The starting design is an antibody Fv modelled against ribosomal protein S10 from Blastocystis sp. subtype 3, possibly just one domain of it.

Target: MFIKSSKKSQYYILKFTSSNKHAFQNNINKVKVLLQNNNITNFVYSTLPTKKKKYYILRSPHVYKKSIETFEEQIYTSTFKIQIFDSKAYLQLFYLVNFLKQNTPTSVNMTLILSHNV

Starting Fv: VH: EVKLQESGPSLVKPSQTLSLTCSVTGDSDTLEPWSWIRQFPGNRLEYMGFVTVDGFTDYNPSLKSRISITRDTSKNQYYLDLNSVTTEDTAVYYCANIPMEYWGQGTTVTVSS VL: DIELTQSPATLSVTPGNSVSISCRASQSLTFPLFKSLLFWYQQKSHESPRLLIKYASELVSGIPSRFSGSGSGTDFTLSINSVETEDLAVYFCQQAAQLPFTFGGGTKLEIK

Here is the predicted structure of the unmutated complex.
């Protein structure tokens, strides 16, 4: 008796984070174009809520008064969830990721995460 | 530094299954595909196949259903099984990543009756 | 399958001279993001292959600058400027544009 195998699929999450809004948005637009130009069109783009990180700096500006300056860093995060159905598609994604590693601005962090669907 | 090491028998009888292990150590890209390549007497190189961390495989059609490549990610090990070997399968067997920047030292396998 | 034809099969050179090794593909190796999916390897006696050039022309970190790659489409060249005695090896091209990956037959570089 032979067990039928079904076509296997897996997906990957290409995650970008940055505190530089302009570099982040520009990079995201480039990635969308690169995915489309390489026939990787089966992706889902998502933007995560912007994380706000506050910094408090105590200043001693006046004889009779302390003051506190508050600085806010905004951290932008977006993901591309990409489904891969075969080894050829995997290689295409792998070569694309290697290209992006060399061409992503230093102000933008890129990570590739294996994601499993049950 | 990524380091690859092949291991397994050096002598296999015809019709048996050749089984080899590739052990990977050092800093490596956890999503990197891993391949097996063999080199025949006379220097000809042949790509055998690869496996991804997700278990996707590609096999050279020249090996058809004789080849199986699997992995154990918990041990960072990759395995080659080649069924029904003949003397024509005598070669040096290498494991390598893709784009084949890191190669193991190779293991010589002789198929002899 | 993409066939890679290397020429010459054997090459003898005096140290200090320059050489070129040809690799011709039966089909174009062009890829949208990279110049070509063509790789060059050096294999010294009793050693594993060593990657020299990736994507037809990109020198791998740690490889001497006397090595260079050129070409696109179907015709590719590995050049060694001012050959040294340590360059005695067999040189292979390899394509990754189509599965299965394939290698050239190799070019043996001998030192006079």
């Amino acid at each position: 008796m032979f067990i039928k195998s079904s076509k296997k699929s897996q997906y990957y999450i290409l995650k970008f984070t940055s505190s530089n809004k302009h570099a982040f948005q520009n990079n995201i637009n480039k990635v969308k174009v690169l995915l489309q130009n390489n026939n990787i069109t089966n992706f889902v783009y998502s933007t995560l809520p912007t994380k706000k990180k506050k910094y408090y700096i105590l200043r001693s500006p006046h004889v009779y008064k302390k003051s506190i300056e508050t600085f806010e860093e905004q951290i932008y995060t977006s993901t591309f969830k990409i489904q891969i159905f075969d080894s050829k598609a995997y290689l295409q994604l792998f070569y694309l990721v290697n290209f992006l590693k060399q061409n992503t601005p230093t102000s933008v962090n890129m990570t590739l995460i294996l994601s499993h669907n049950v | 530094e990524v380091k690859l090491q092949e291991s397994g028998p050096s002598l296999v009888k015809p019709s048996q299954t050749l089984s080899l292990t590739c052990s990977v150590t050092g800093d490596s890209d956890t999503l990197e595909p891993w391949s097996w390549i063999r080199q025949f007497p006379g220097n000809r190189l042949e790509y055998m196949g690869f496996v991804t961390v997700d278990g996707f495989t590609d096999y050279n059609p020249s090996l058809k259903s004789r080849i199986s490549i699997t992995r154990d990610t918990s041990k960072n090990q990759y395995y080659l099984d080649l069924n029904s070997v003949t003397t024509e399968d005598t070669a040096v067997y290498y494991c390598a990543n893709i784009p084949m920047e890191y190669w193991g030292q190779g293991t010589t396998v002789t198929v002899s009756s | 399958d993409i066939e890679l034809t290397q020429s010459p099969a054997t090459l003898s050179v005096t140290p200090g001279n320059s050489v070129s090794i040809s690799c011709r593909a039966s089909q174009s190796l062009t890829f949208p993001l990279f110049k070509s999916l063509l790789f060059w390897y050096q294999q010294k006696s009793h050693e594993s292959p060593r990657l020299l050039i990736k994507y037809a022309s990109e020198l791998v970190s740690g490889i001497p600058s006397r090595f260079s790659g050129s070409g696109s489409g179907t015709d590719f060249t590995l050049s060694i400027n001012s050959v040294e005695t340590e360059d005695l090896a067999v040189y292979f091209c390899q394509q990754a544009a189509q599965l299965p990956f394939t290698f050239g037959g190799g070019t043996k570089l001998e030192i006079k």

Every structure here is a model, and every effect on binding comes from computation rather than experiment. H: and L: mark the antibody's heavy and light chains, each numbered sequentially, and unprefixed residues belong to the target.

The Fv straddles the helix running from S87 to N103. In CDR-H1, H:P33 rests on Y90 and F94, H:L31 reaches strand residues Y12 and L112, and H:D29 forms a salt bridge with K101. CDR-H2 covers Q10, L114 and the I84 to S87 stretch. CDR-L3 meets L91, while CDR-L1 lies over Y95, F99 and a second helix bearing L34 and N38.

If H:L31F and L:E58Q are made, binding is likely to be better. H:F31 keeps leucine's contacts, including a backbone hydrogen bond to Y90, and extends onto Y90, L93, F94 and V97, so the larger ring seems to fill this hydrophobic patch more fully. L:Q58 hydrogen-bonds to Q102, which glutamate only grazed. Either could be responsible, and both enter the working design.

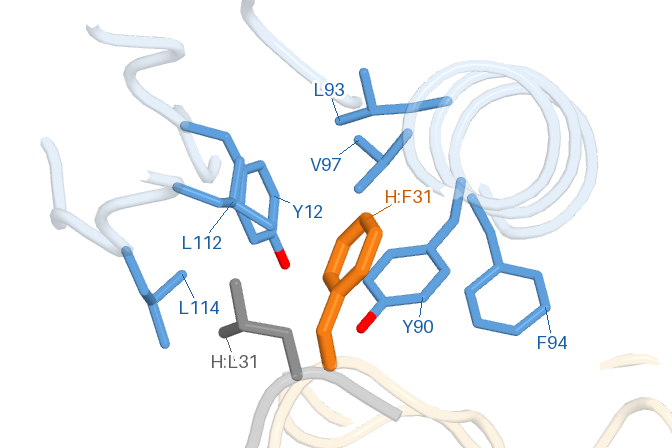
H:L31F near Y12, Y90, F94 and L112, with the old side chain gray, the new one orange and target residues blue. Dashes in these pictures mark polar contacts in a single prediction; the description keeps to bonds found in a majority of the models.

By the model's reckoning, the H:F50W, H:F56Y, L:F34Y variant is a weaker binder than the working design. H:W50 touches the same S87 and L91 as before. H:Y56 hydrogen-bonds to the I84 backbone but loses Q10, S87 and Y90, while L:Y34 bonds to the F99 backbone and loses N98. The new bonds may not repay the lost packing.

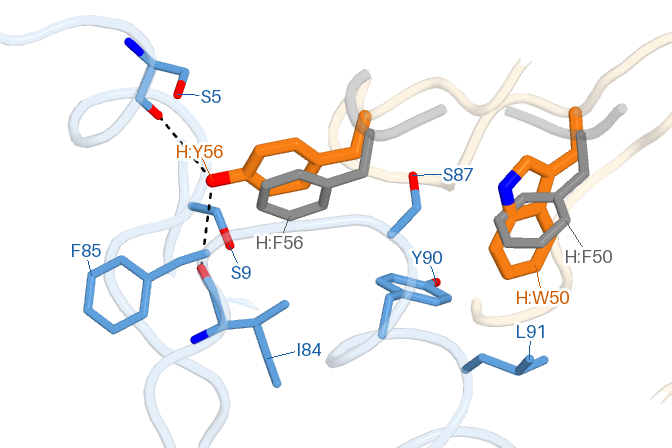
H:F56Y and H:F50W beside I84, F85, S87 and L91.

With H:P33D, L:Y55N and L:L99D together, the computed outcome is strongly negative for binding. The model cannot place this variant reliably, so there are no new contacts to read. H:P33 sat against Y90 and F94, L:L99 against L91, and L:Y55 only at the fringe. Putting carboxylates against those hydrophobic residues is a plausible cause.

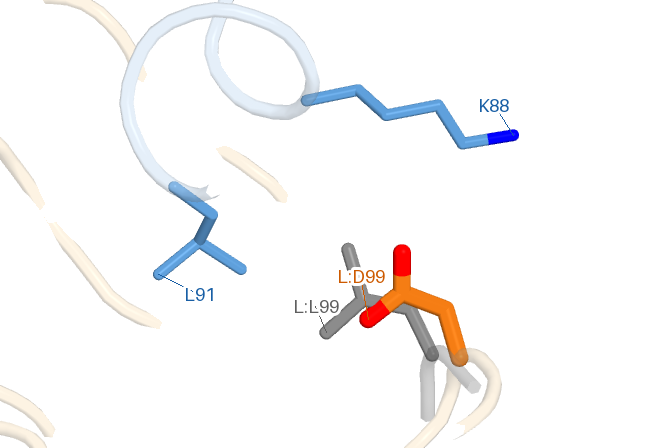
L:L99D near K88 and L91, with the variant laid onto the earlier design's pose.

The predicted effect of H:D54E plus L:Q58A on binding is negative. H:E54 keeps aspartate's Q10 contact and Y12 hydrogen bond, and adds L114. L:A58 cannot hydrogen-bond to Q102, which looks the likelier cost, though H:P99 also leaves F94 and L:F34 leaves N98.

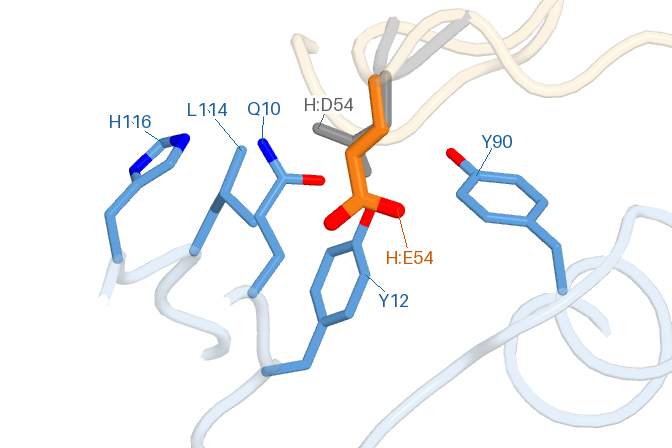
H:D54E among Q10, Y12 and L114.

For the H:D54G, L:L33Y, L:K35R variant, we'd expect binding to be stronger than the working design's. H:G54 gives up the Y12 hydrogen bond for a backbone bond to Q10, perhaps letting the loop settle closer. L:Y33 trades N38, L96 and F99 for L34 and a hydrogen bond to N37. L:R35, like the lysine, has no stable partner here. The pose also moves, with H:F31 gaining I113 and losing its packing against Y90, L93 and F94, so credit is hard to assign. All three substitutions carry forward.

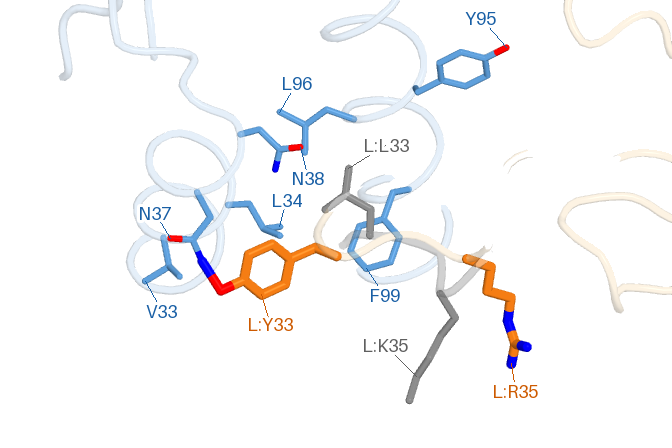
L:L33Y and L:K35R with L34, N37, N38 and F99.

If H:F50Y and L:Q58Y are made, binding is likely to be poorer. H:Y50 hydrogen-bonds to the S87 backbone but loses L91, possibly because placing the hydroxyl draws the ring away. L:Y58 finds no lasting contact, whereas glutamine still brushed Q102.

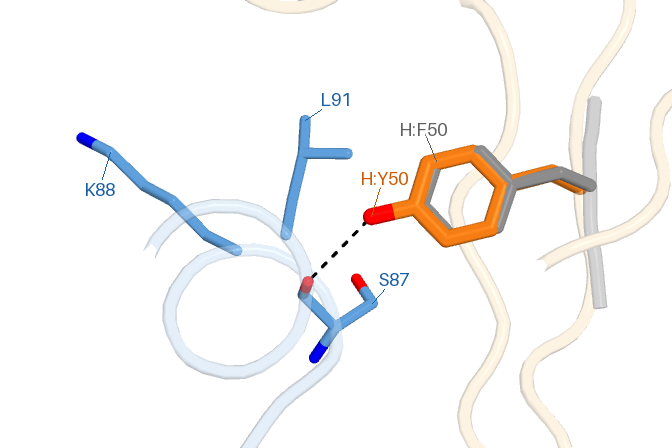
H:F50Y next to S87, K88 and L91.

By the model's reckoning, the H:E32D variant is a stronger binder than the working design, and it is kept. Both acids touch F94, so the local contacts don't explain the gain. Elsewhere, H:P99 returns to F94 and L:Y33 swaps packing against N37 for F99. The shorter side chain may let the surrounding loops seat better.

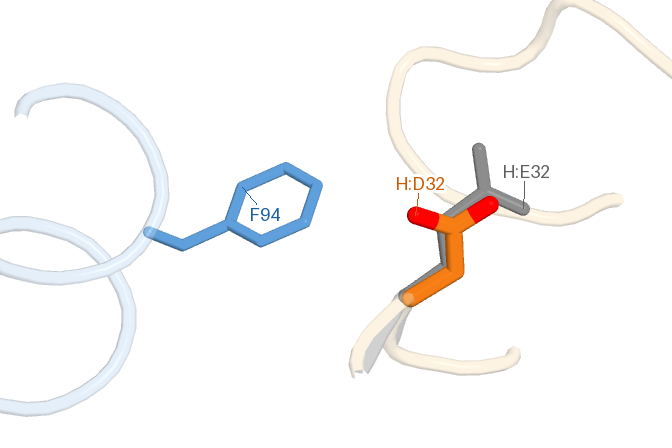
H:E32D against F94.

For H:V53I with H:F56V, the computed outcome is negative for binding. H:I53 leaves valine's place against Y90 and only skims L114. H:V56 keeps Q10, D86 and S87 but loses I84 and F85, suggesting that a small branched side chain cannot span this loop as the ring does. H:D58 gains a hydrogen bond to S87, but H:T57 loses one.

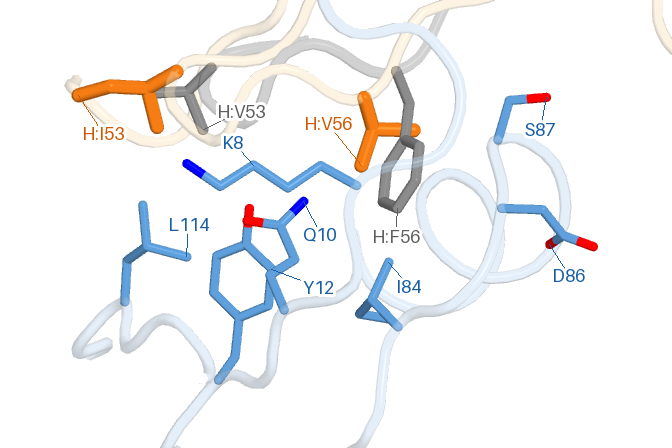
H:F56V and H:V53I near Q10, I84, D86, S87 and L114.

The predicted effect of H:G54Y on binding is negative. Tyrosine replaces glycine's backbone bond to Q10 with packing against Q10, Y90 and L114 and hydrogen bonds to the Y11 and S115 backbones. That looks richer, so contacts alone don't account for the result. The loop may need glycine's compactness or backbone freedom.

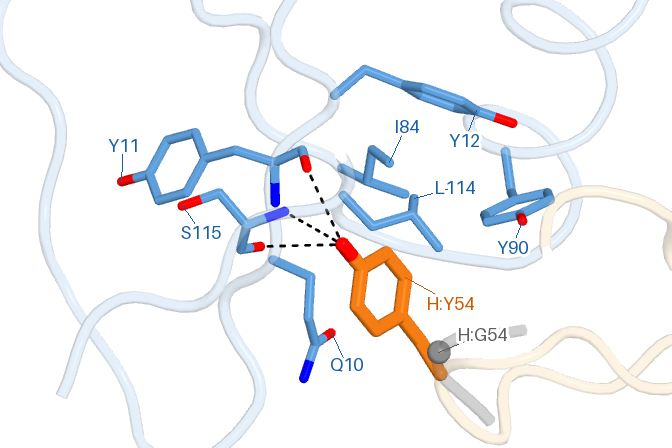
H:G54Y among Q10, Y11, Y90, L114 and S115.

For the H:P33S, H:F56N, L:A96P variant, we'd expect binding to be much weaker than the working design's. H:S33 hydrogen-bonds to Y90 but loses F94, and H:N56 retains only D86 from the ring's broad footprint. L:P96 engages Y95 more closely than alanine did, but the pose changes and H:F50 comes off L91. Small polar residues probably cover these surfaces too poorly.

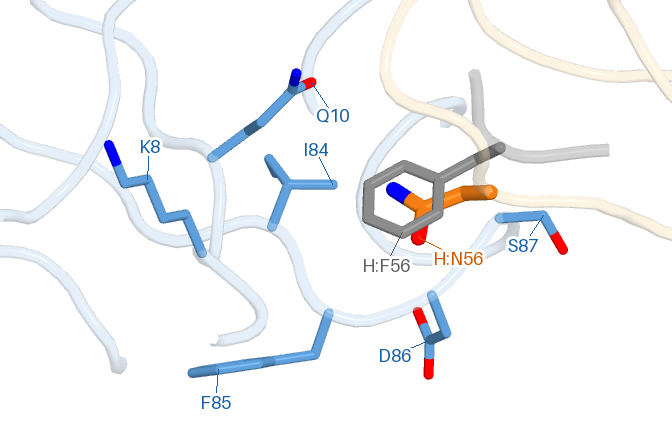
H:F56N facing Q10, I84, F85, D86 and S87.

If H:F31I and L:L37F are made, binding is likely to be poorer. H:I31 keeps the backbone bond to Y90 and touches F94, but loses Y12, L112 and I113. Position L:37 contacts Y95 either way, so the lost strand packing is the more obvious suspect, though L:Y33 also slips off F99.

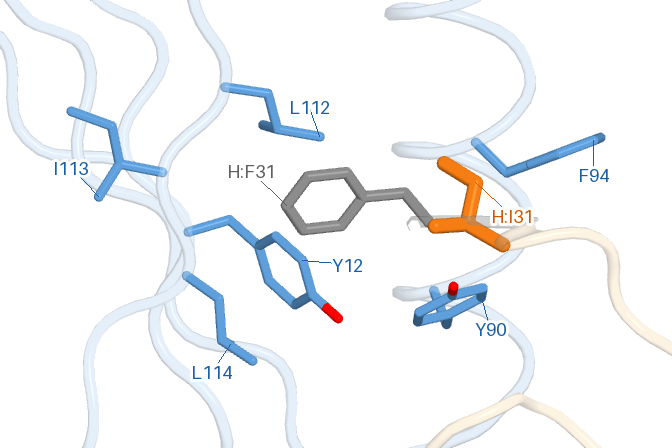
H:F31I with Y12, Y90, F94, L112 and I113.

By the model's reckoning, the H:P99Y, L:F31M variant is a far weaker binder than the working design. H:Y99 extends from F94 to Y95 and N98, while neither residue at L:31 holds a contact. The Fv repositions, separating H:F31 from I113, H:V53 from Y90 and L:Y33 from N38. A bulky ring in CDR-H3 may be levering other loops out of place.

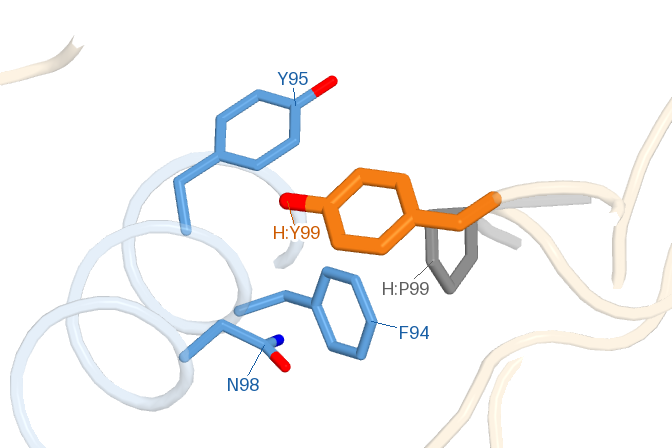
H:P99Y against F94, Y95 and N98.

With H:F31I, H:T52D and L:Y55R together, the computed outcome is negative for binding. H:I31 touches L112 and L114 but loses Y12, I113 and the Y90 backbone bond. H:D52 stays against Y90 and adds hydrogen bonds to it and Y12, while L:R55 loses tyrosine's contact with Y95. In the altered pose, H:F50 also leaves S87 and L91. Again, polar gains seem not to offset lost aromatic packing.

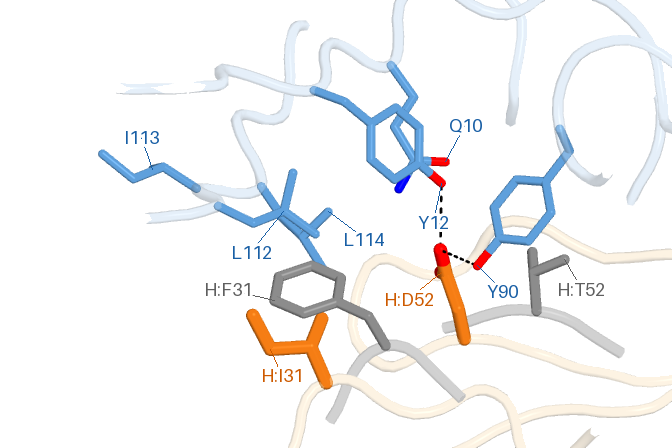
H:F31I and H:T52D near Y12, Y90, L112 and L114.

The predicted effect of L:F101L on binding is neutral, and the working design keeps phenylalanine. Leucine only just reaches L91, and L:Y33 loses L34, N38 and F99. However, H:I98 and L:F39 gain Y95 and L:F34 gains L96, which may compensate.

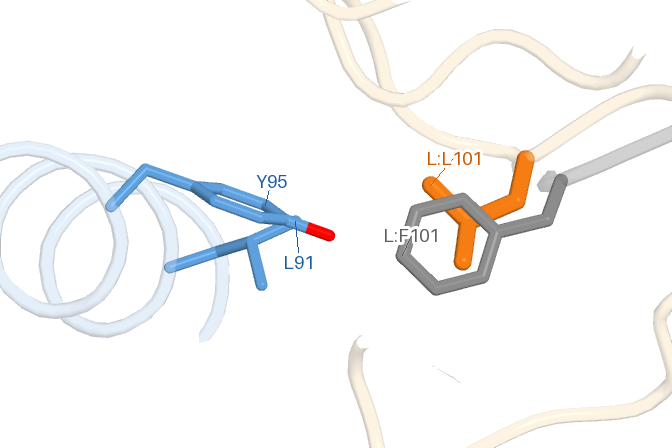
L:F101L beside L91 and Y95.

For the H:G54K, H:I98L, L:F101L variant, we'd expect binding to be much weaker than the working design's. H:K54 lies along Q10 and hydrogen-bonds to H116, but the backbone bond to Q10 is gone and H:V53 leaves Y90. H:L98 turns a glancing contact with F94 into a firm one, and L:L101 again loosens from L91. Since L:F101L alone was neutral, suspicion falls on the heavy chain pair, and lysine would fit the pattern of position H:54 disfavoring bulk.

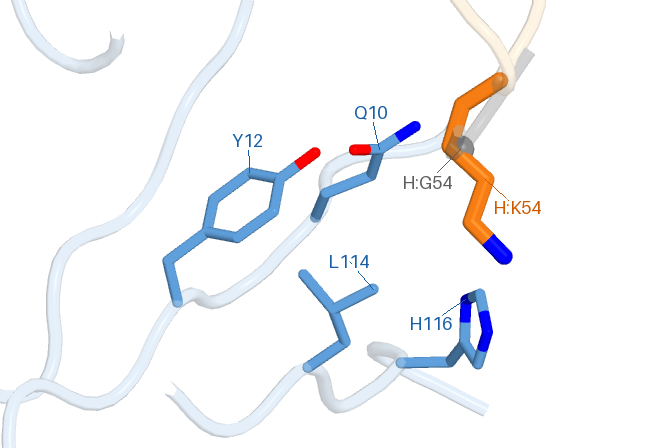
H:G54K near Q10, Y12, L114 and H116.

If H:F31H is made, binding is likely to be far poorer. Histidine keeps the backbone bond to Y90 but none of the packing against Y12, L112 and I113. The salt bridge from H:D29 to K101 and the contact between H:V53 and Y90 also disappear. As a lone substitution, this is good evidence that the site needs a large hydrophobic group, and that a smaller polar ring cannot stand in.

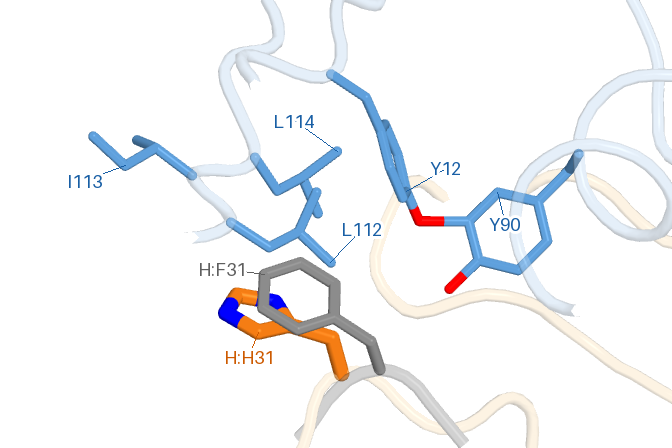
H:F31H with Y12, Y90, L112 and I113.

By the model's reckoning, the H:F50W, H:V53S, L:R35S variant is a weaker binder than the working design. H:W50 keeps S87 and L91, adding Y90 and a hydrogen bond to S87. H:S53 exchanges Y90 packing for a hydrogen bond to Y12. L:R35 has by now settled against F99 and hydrogen-bonds to Q102, and serine loses both contacts. Either serine could be the cost, as could H:F56 coming off S87.

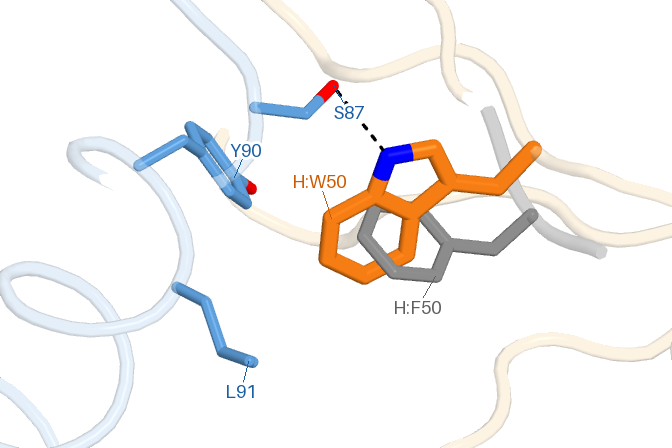
H:F50W beside S87, Y90 and L91.

The best design overall carries H:L31F, H:E32D, H:D54G, L:L33Y, L:K35R and L:E58Q. It is predicted to bind far better than the starting Fv, with moderate confidence in the modelled interface.

Final Fv: VH: EVKLQESGPSLVKPSQTLSLTCSVTGDSDTFDPWSWIRQFPGNRLEYMGFVTVGGFTDYNPSLKSRISITRDTSKNQYYLDLNSVTTEDTAVYYCANIPMEYWGQGTTVTVSS VL: DIELTQSPATLSVTPGNSVSISCRASQSLTFPYFRSLLFWYQQKSHESPRLLIKYASQLVSGIPSRFSGSGSGTDFTLSINSVETEDLAVYFCQQAAQLPFTFGGGTKLEIK

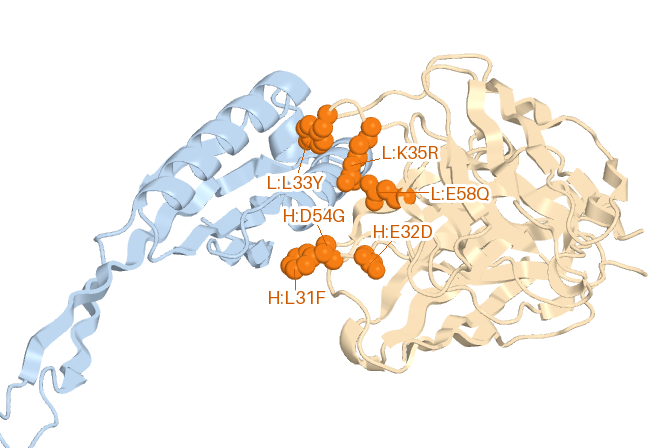
The final complex, with the target pale blue, the Fv pale orange and side chains that differ from the start as orange spheres.

For this target, the predictions favor hydrophobic coverage of the helix face formed by Y90, L91, F94, Y95 and F99, and of the strands beside it. The clearest preferences are phenylalanine at H:31 against Y12, L112 and I113, glycine at H:54 by Q10, and aspartate over glutamate at H:32. Evidence from combined substitutions also supports phenylalanines at H:50 against L91 and H:56 across I84 to S87, compact prolines at H:33 and H:99 against F94, and leucine at L:99 against L91. L:101 accepts either phenylalanine or leucine.

At the far end of the helix, the favored design has L:Y33 bridging F99 and the neighboring helix, with polar partners at the rim: H:D29 for K101, and L:R35 and L:Q58 for Q102. The predictions argue against polar or charged residues on the hydrophobic face, bulk at H:54 and probably H:99, and giving up broad packing for an extra hydrogen bond.